# Mutations in a nanobody directed at a Leptospira SH3 domain protein

The binder, a 123-residue nanobody, covered a face of a Leptospira SH3 domain protein where strands bearing aromatic and charged side chains meet a loop rich in glycine and proline. All structures and effects described here were computed, and no binding was measured.

Target: MDSHKPKGRLINLHGYSIESDGYEKYQTTKDVYFRSKPIIDKGNVIRYDKLVPEDCINPVGADIPPEEYIRIPKESYVLLIGHTLTKEVISGKEGNWYYVRLFPPCSGGYPTTSVEGWVFGEYIEKLKK

Starting nanobody: QVQLVESGGGLVQAGGSLRLSCAASGATGPIDMMTWFRQAPGKEREFVAAVWDGSTRPTYLPSVKGRFTISRDNAKNTVYLQMSSLKPEDTAVYYCGGLLLDSRRGGGFYFYWGQGTQVTVSS

Predicted starting complex, target first:
Amino acid sequence: MDSHKPKGRLINLHGYSIESDGYEKYQTTKDVYFRSKPIIDKGNVIRYDKLVPEDCINPVGADIPPEEYIRIPKESYVLLIGHTLTKEVISGKEGNWYYVRLFPPCSGGYPTTSVEGWVFGEYIEKLKK
Amino acid sequence: QVQLVESGGGLVQAGGSLRLSCAASGATGPIDMMTWFRQAPGKEREFVAAVWDGSTRPTYLPSVKGRFTISRDNAKNTVYLQMSSLKPEDTAVYYCGGLLLDSRRGGGFYFYWGQGTQVTVSS
């Protein structure tokens, strides 16, 4: 978690080389796994249902049952921090890994925290405007 | 300085409808997330609805889902809450909220509150 990162800079993030994307606004295009590392491994999935902050004052108001929800829902808002320099093929889809900041759906009406992790880039798109 | 101003509250009979509005001023672009809360006397403030800019999937407090609809008009920087099938337990001061993310500085965020508008549902 560093100071200002202009888009297009090469940075080392937790031992991974990435190109910075300037915290631009993106959204997920399908339900996607949120991961602690840019690799496919069951052990690195960060469960969405565990991301509601403990200090969230009204955790209701989500349409999403917590116990049924492991992936980030389609149309979730993220900030794109950076992406890996090389592309990979996963389930027949070619893409980069993207490091993003996610804002958990705290029913207290606004985020009190954010979390960072990896998503496969085929499954996010830049918000227009 | 971003300011949020709610309007449209009032007294309504159970089963009735109201439309709340919240106009934002002082922002240089669309508010990233617009939201509604409510607070009844002696209770904690409670989330009602929210919608992110560019999203087609608003979220709702379960007890109002199907009765309330949040929508936004980015050209006017305004969010609406259409309330239908109102019940006495919906009586509260309703507050508009807005989240603004500053992507230029590593994703900092600012949250703004309105002053509230009273909704009273009589039986």

Numbering is sequential along each chain. Each mutant was compared with the baseline, the best design up to that point.

## 1. T56S, R57T, R104G

One would expect this mutant, carrying T56S and R57T in CDR2 and R104G in CDR3, to bind more tightly than the starting design. Thr57 kept the backbone hydrogen bond to target Glu75 and replaced arginine's packing with a further hydrogen bond, plausibly a good use of a short hydroxyl side chain. Ser56 bonded to Glu75 as threonine had, while position 104 remained peripheral. The pose shifted, and all three mutations entered the baseline.

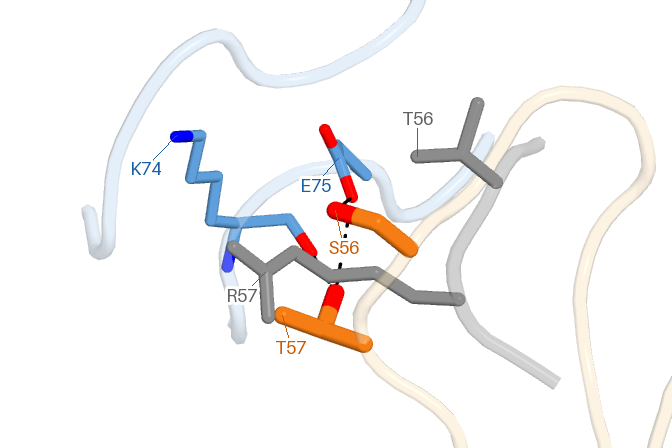
R57T and T56S near target Lys74 and Glu75, with old side chains gray, new ones orange and target residues blue. Only one of the repeated predictions is pictured each time, with dashes for its possible hydrogen bonds; the description keeps to bonds found in a majority of the models.

## 2. S55I, S103T

For S55I in CDR2 with S103T in CDR3, the prediction was improved binding. Ile55 exchanged a hydrogen bond to target Glu75 for packing against Gln27, Glu75, Tyr77 and Leu127, suggesting that this patch suited a larger nonpolar group. Position 103 left target Lys25 to pack on Leu79 and hydrogen-bond to Lys5. The pose moved again, and both mutations were carried forward.

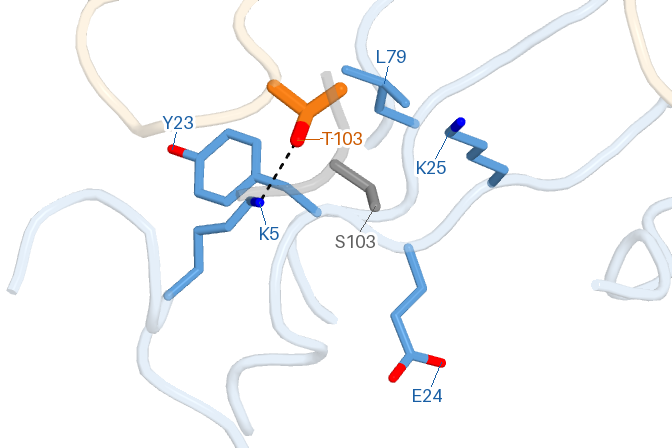
S103T beside target Lys5, Lys25 and Leu79.

## 3. D53E, T103R, G107Q

What D53E in CDR2 and T103R and G107Q in CDR3 produced was much weaker predicted binding. The mutant could not be placed reliably. Asp53 and Gly107 had only grazed the target, whereas Thr103 had engaged its Lys5 and Leu79. A long cation may fit poorly beside that lysine, although no mutation was isolated. The baseline stood.

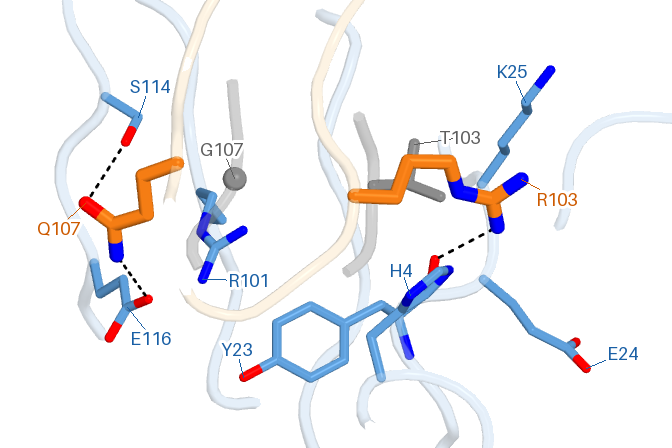
T103R and G107Q with target Tyr23, Lys25 and Arg101.

## 4. L101I, G108T, Y110E

Together, the CDR3 mutations L101I, G108T and Y110E were a predicted improvement. Leu101 had packed on target Phe103; Ile101 reached Tyr77 as well, perhaps because its branching fitted the aromatic pair. Binder positions 108 and 110 made no persistent contact before or after. As the pose shifted, binder Gly106 gained a backbone hydrogen bond to target Arg101, replacing those from positions 104 and 105, and Thr103 lost its bond to target Lys5. This mutant became the baseline.

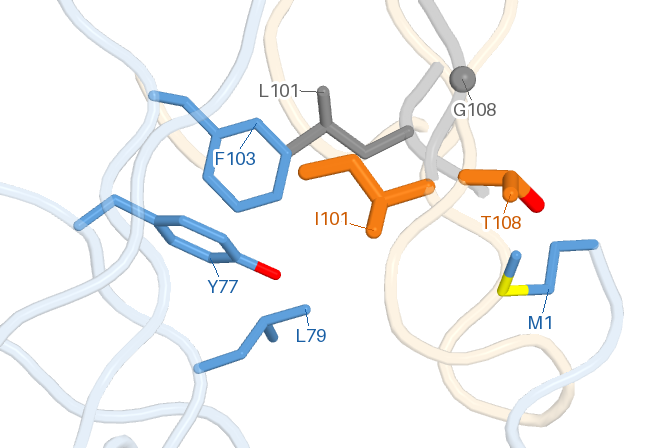
L101I and G108T, shown with target Tyr77, Leu79 and Phe103.

## 5. D32Y, S56K, I101F

The changes were D32Y in CDR1, S56K in CDR2 and I101F in CDR3, and the computed hold on the target was far looser. No dependable pose emerged. Tyrosine could not preserve Asp32's salt bridge with target Lys25, and phenylalanine may have crowded Tyr77 and Phe103. Ser56 had by now only brushed target Glu75. The mutant was discarded.

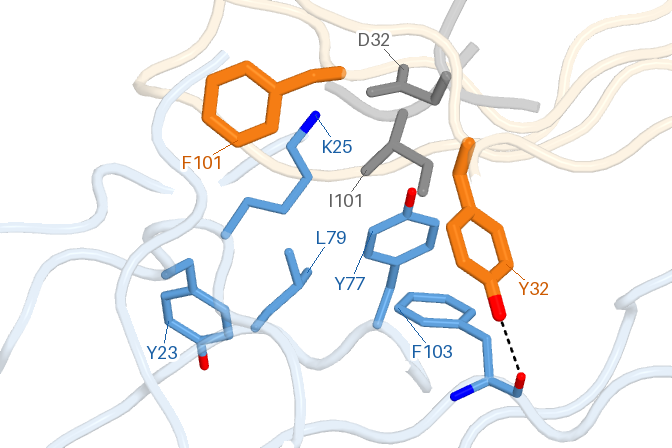
D32Y and I101F near target Lys25, Tyr77 and Phe103.

## 6. G104P, G107Q, T108Y

With G104P, G107Q and T108Y in CDR3, the modelled binder appeared to bind less tightly. Gly104's backbone hydrogen bond to target His4 disappeared, and the backbone bond to target Arg101 passed from Gly106 to Arg105. Gln107 remained marginal, and Tyr108 found no steady partner. Replacing two glycines may have restricted the loop. None was retained.

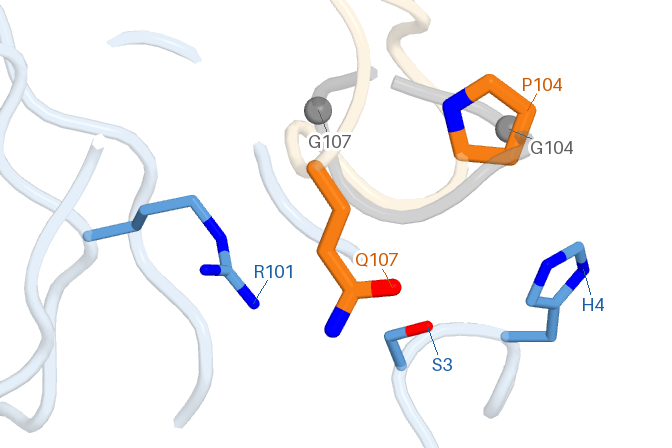
G107Q and G104P near target Ser3, His4 and Arg101, with the old binder laid onto the new pose.

## 7. T35P, L99E

One would expect the mutant combining T35P in CDR1 with L99E in CDR3 to bind far more weakly. Its placement was uncertain. Leu99 had packed on target Pro111, a nonpolar ring offering a carboxylate no partner. Thr35 had scarcely reached target Gly109, but proline there could have disturbed the nanobody's fold. The baseline was kept.

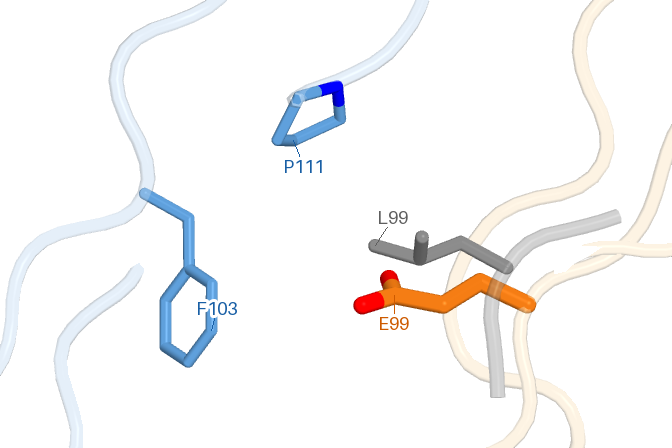
L99E near target Phe103 and Pro111, with the mutant laid onto the baseline pose.

## 8. I55E, R105N, F109Y

For I55E in CDR2 with R105N and F109Y in CDR3, the prediction was much poorer binding. In a shifted pose, Glu55 abandoned isoleucine's patch for target Lys128. Tyr109 gained a hydrogen bond to target Ser114 but lost Pro111 and Thr113, and Asn105 lost arginine's faint contact with the target's N-terminus. The new polar contacts apparently did not compensate for lost packing, and the mutant was dropped.

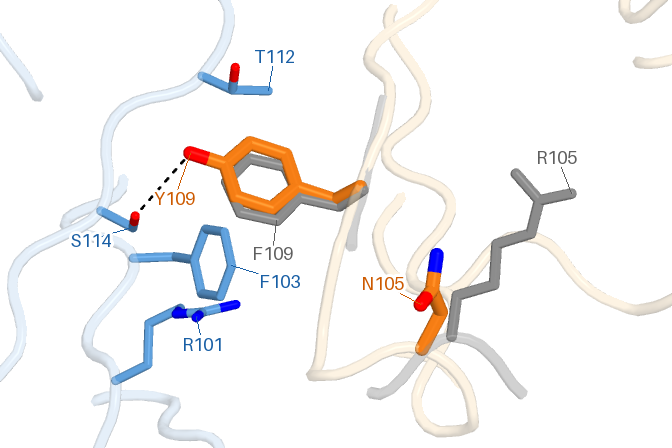
F109Y and R105N with target Phe103, Thr112 and Ser114, the old binder laid onto the new pose.

## 9. W52R, D53Y, T57Y

The CDR2 mutations W52R, D53Y and T57Y produced far weaker predicted binding, without a credible pose. Trp52 had spanned target Tyr77, Phe103 and Pro111, rings probably better matched by an indole than by arginine. Tyrosine at 57 could also have disrupted threonine's bonding to target Glu75, while Asp53 had been peripheral. The baseline was unchanged.

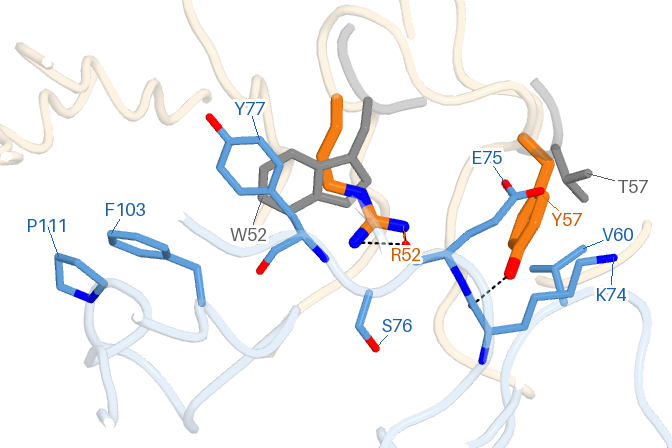
W52R and T57Y among target Glu75, Tyr77, Phe103 and Pro111.

## 10. G54Y, I55M, F109L

Together, G54Y and I55M in CDR2 and F109L in CDR3 were a large predicted setback. Tyr54 packed on target Tyr77 and Leu127, but Met55 retained only Tyr77 of isoleucine's partners, and the smaller Leu109 lost target Pro111. Thr57 also lost its backbone bond to target Glu75. Hydrophobicity alone therefore seemed insufficient without the matching shape. These mutations were not adopted.

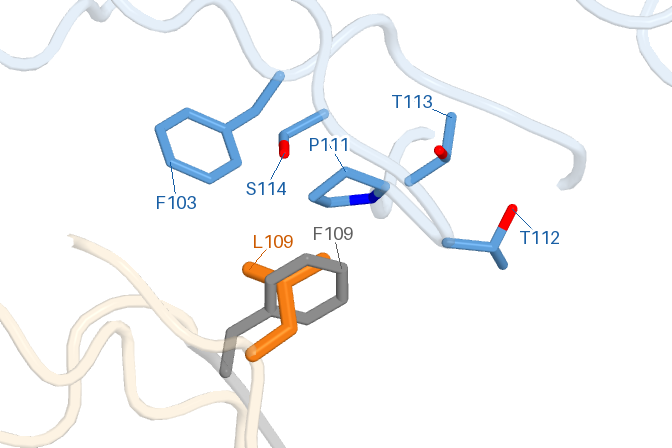
F109L with target Phe103, Pro111, Thr112 and Thr113.

## 11. I55N, G107E, T108W

The changes were I55N in CDR2 and G107E and T108W in CDR3, and the computed hold was much looser. No trustworthy complex was obtained. Polar asparagine probably could not reproduce Ile55's packing around target Tyr77 and Leu127. Gly107 had lain close to target Arg101 and Phe103, perhaps leaving little room for glutamate, while Thr108 had lacked stable contacts. The mutant was set aside.

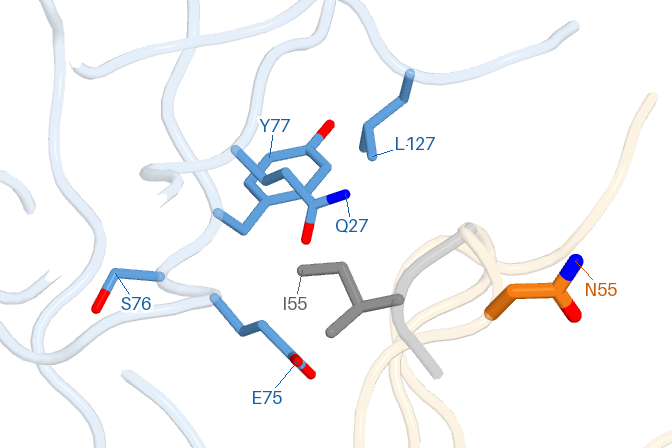
I55N near target Gln27, Glu75, Tyr77 and Leu127, with the mutant laid onto the baseline pose.

## 12. S56G, L99T, G104R

With S56G in CDR2 and L99T and G104R in CDR3, the modelled binder appeared to bind far less tightly and had no well-defined position. Threonine, like glutamate earlier, removed the leucine that covered target Pro111. Ser56 had contributed little direct contact, and Gly104 had bonded to target His4 through its backbone. The baseline remained.

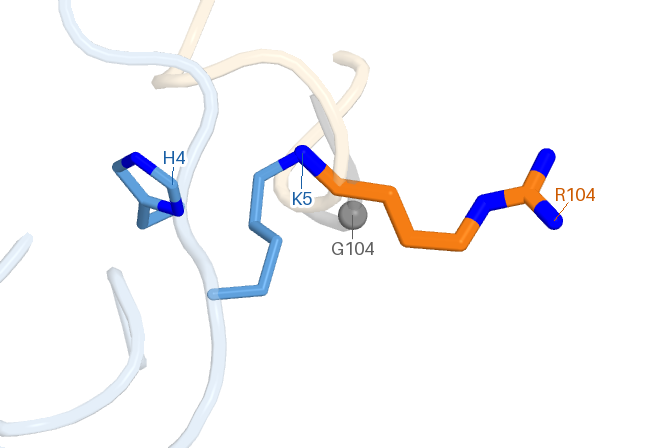
G104R beside target His4 and Lys5.

## 13. S56P, G104R

One would expect the mutant pairing S56P in CDR2 with G104R in CDR3 to bind more weakly. Arg104 preserved the backbone bond to target His4, while Pro56 lost serine's slight contact with Glu75. The pose shifted, separating binder Met33 and Phe37 from target Tyr110 and bringing binder Glu46 near the like-charged target Asp55. Proline may have reshaped CDR2. Neither mutation was kept.

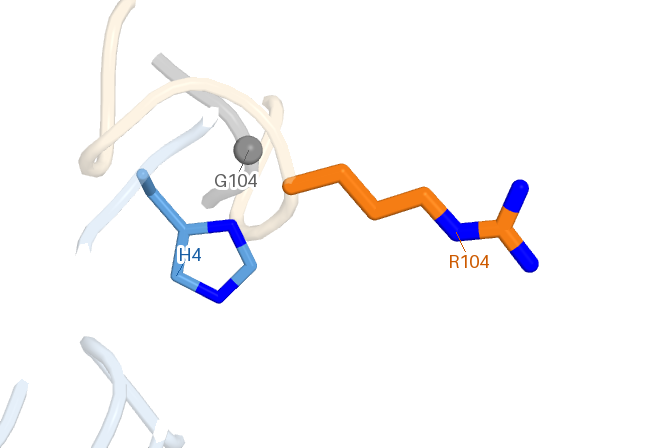
G104R beside target His4.

## 14. W52Y, F109D

For W52Y in CDR2 with F109D in CDR3, the prediction was poorer binding. Tyr52 kept target Tyr77 and Phe103 but lost Pro111. Asp109 formed a salt bridge with target Arg101, which seemingly did not repay the loss of phenylalanine's packing on Phe103 and Pro111 through Thr113. The pose shifted much as in mutant 13, and the baseline stood.

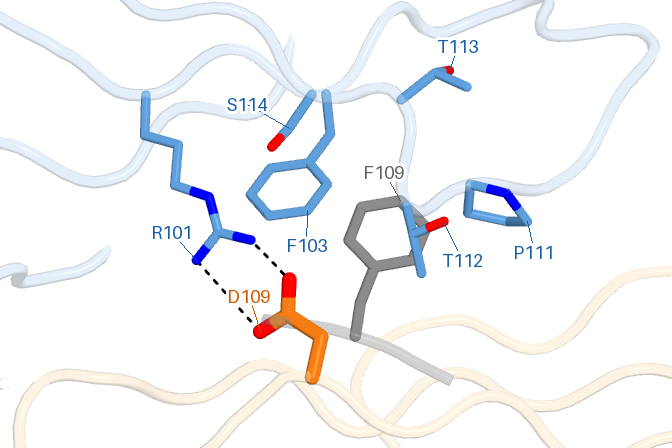
F109D with target Arg101, Phe103 and Pro111.

## 15. G104F, G106P

What G104F and G106P in CDR3 produced was much weaker predicted binding. Phe104 merely skimmed target Lys5, and Pro106 packed on target Tyr23 and Arg101. The glycines' backbone bonds to target His4 and Arg101 were both gone, suggesting that this turn depended more on backbone geometry than on added bulk. The mutant was rejected.

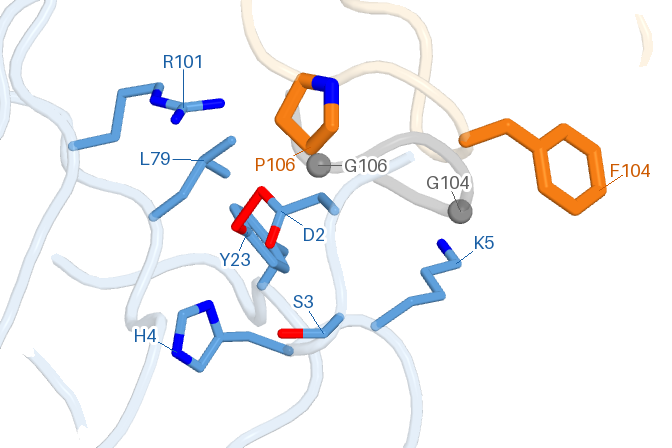
G106P and G104F near target His4, Lys5, Tyr23 and Arg101.

## The best design and the target's preferences

Mutant 4 was best overall, combining S55I, T56S, R57T, L101I, S103T, R104G, G108T and Y110E. It was predicted to bind far better than the starting design, with a moderately confident interface.

Final nanobody: QVQLVESGGGLVQAGGSLRLSCAASGATGPIDMMTWFRQAPGKEREFVAAVWDGISTPTYLPSVKGRFTISRDNAKNTVYLQMSSLKPEDTAVYYCGGLLIDTGRGGTFEFYWGQGTQVTVSS

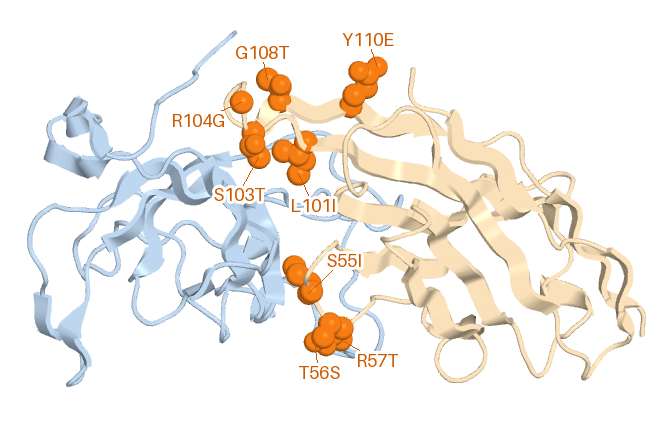
The final complex, with the target pale blue, the binder pale orange and side chains differing from the start as orange spheres.

Because mutations came in groups, individual preferences were inferred. The predictions favored well-fitted nonpolar side chains over target Tyr77, Phe103 and Pro111, supplied by binder Trp52, Leu99, Ile101 and Phe109, with Ile55 extending toward target Leu127. Binder Met33, Phe37, Phe111 and Trp113 packed around target Tyr110, and Phe47 against the preceding glycines.

Around this core, they favored an acid at binder position 32 for target Lys25, a small hydroxyl side chain at 57 for Glu75, and glycines at 104 and 106 for backbone bonds to His4 and Arg101. They disfavored polar or charged replacements in the core, even those gaining a hydrogen bond or salt bridge, and proline or added bulk at the CDR3 glycines.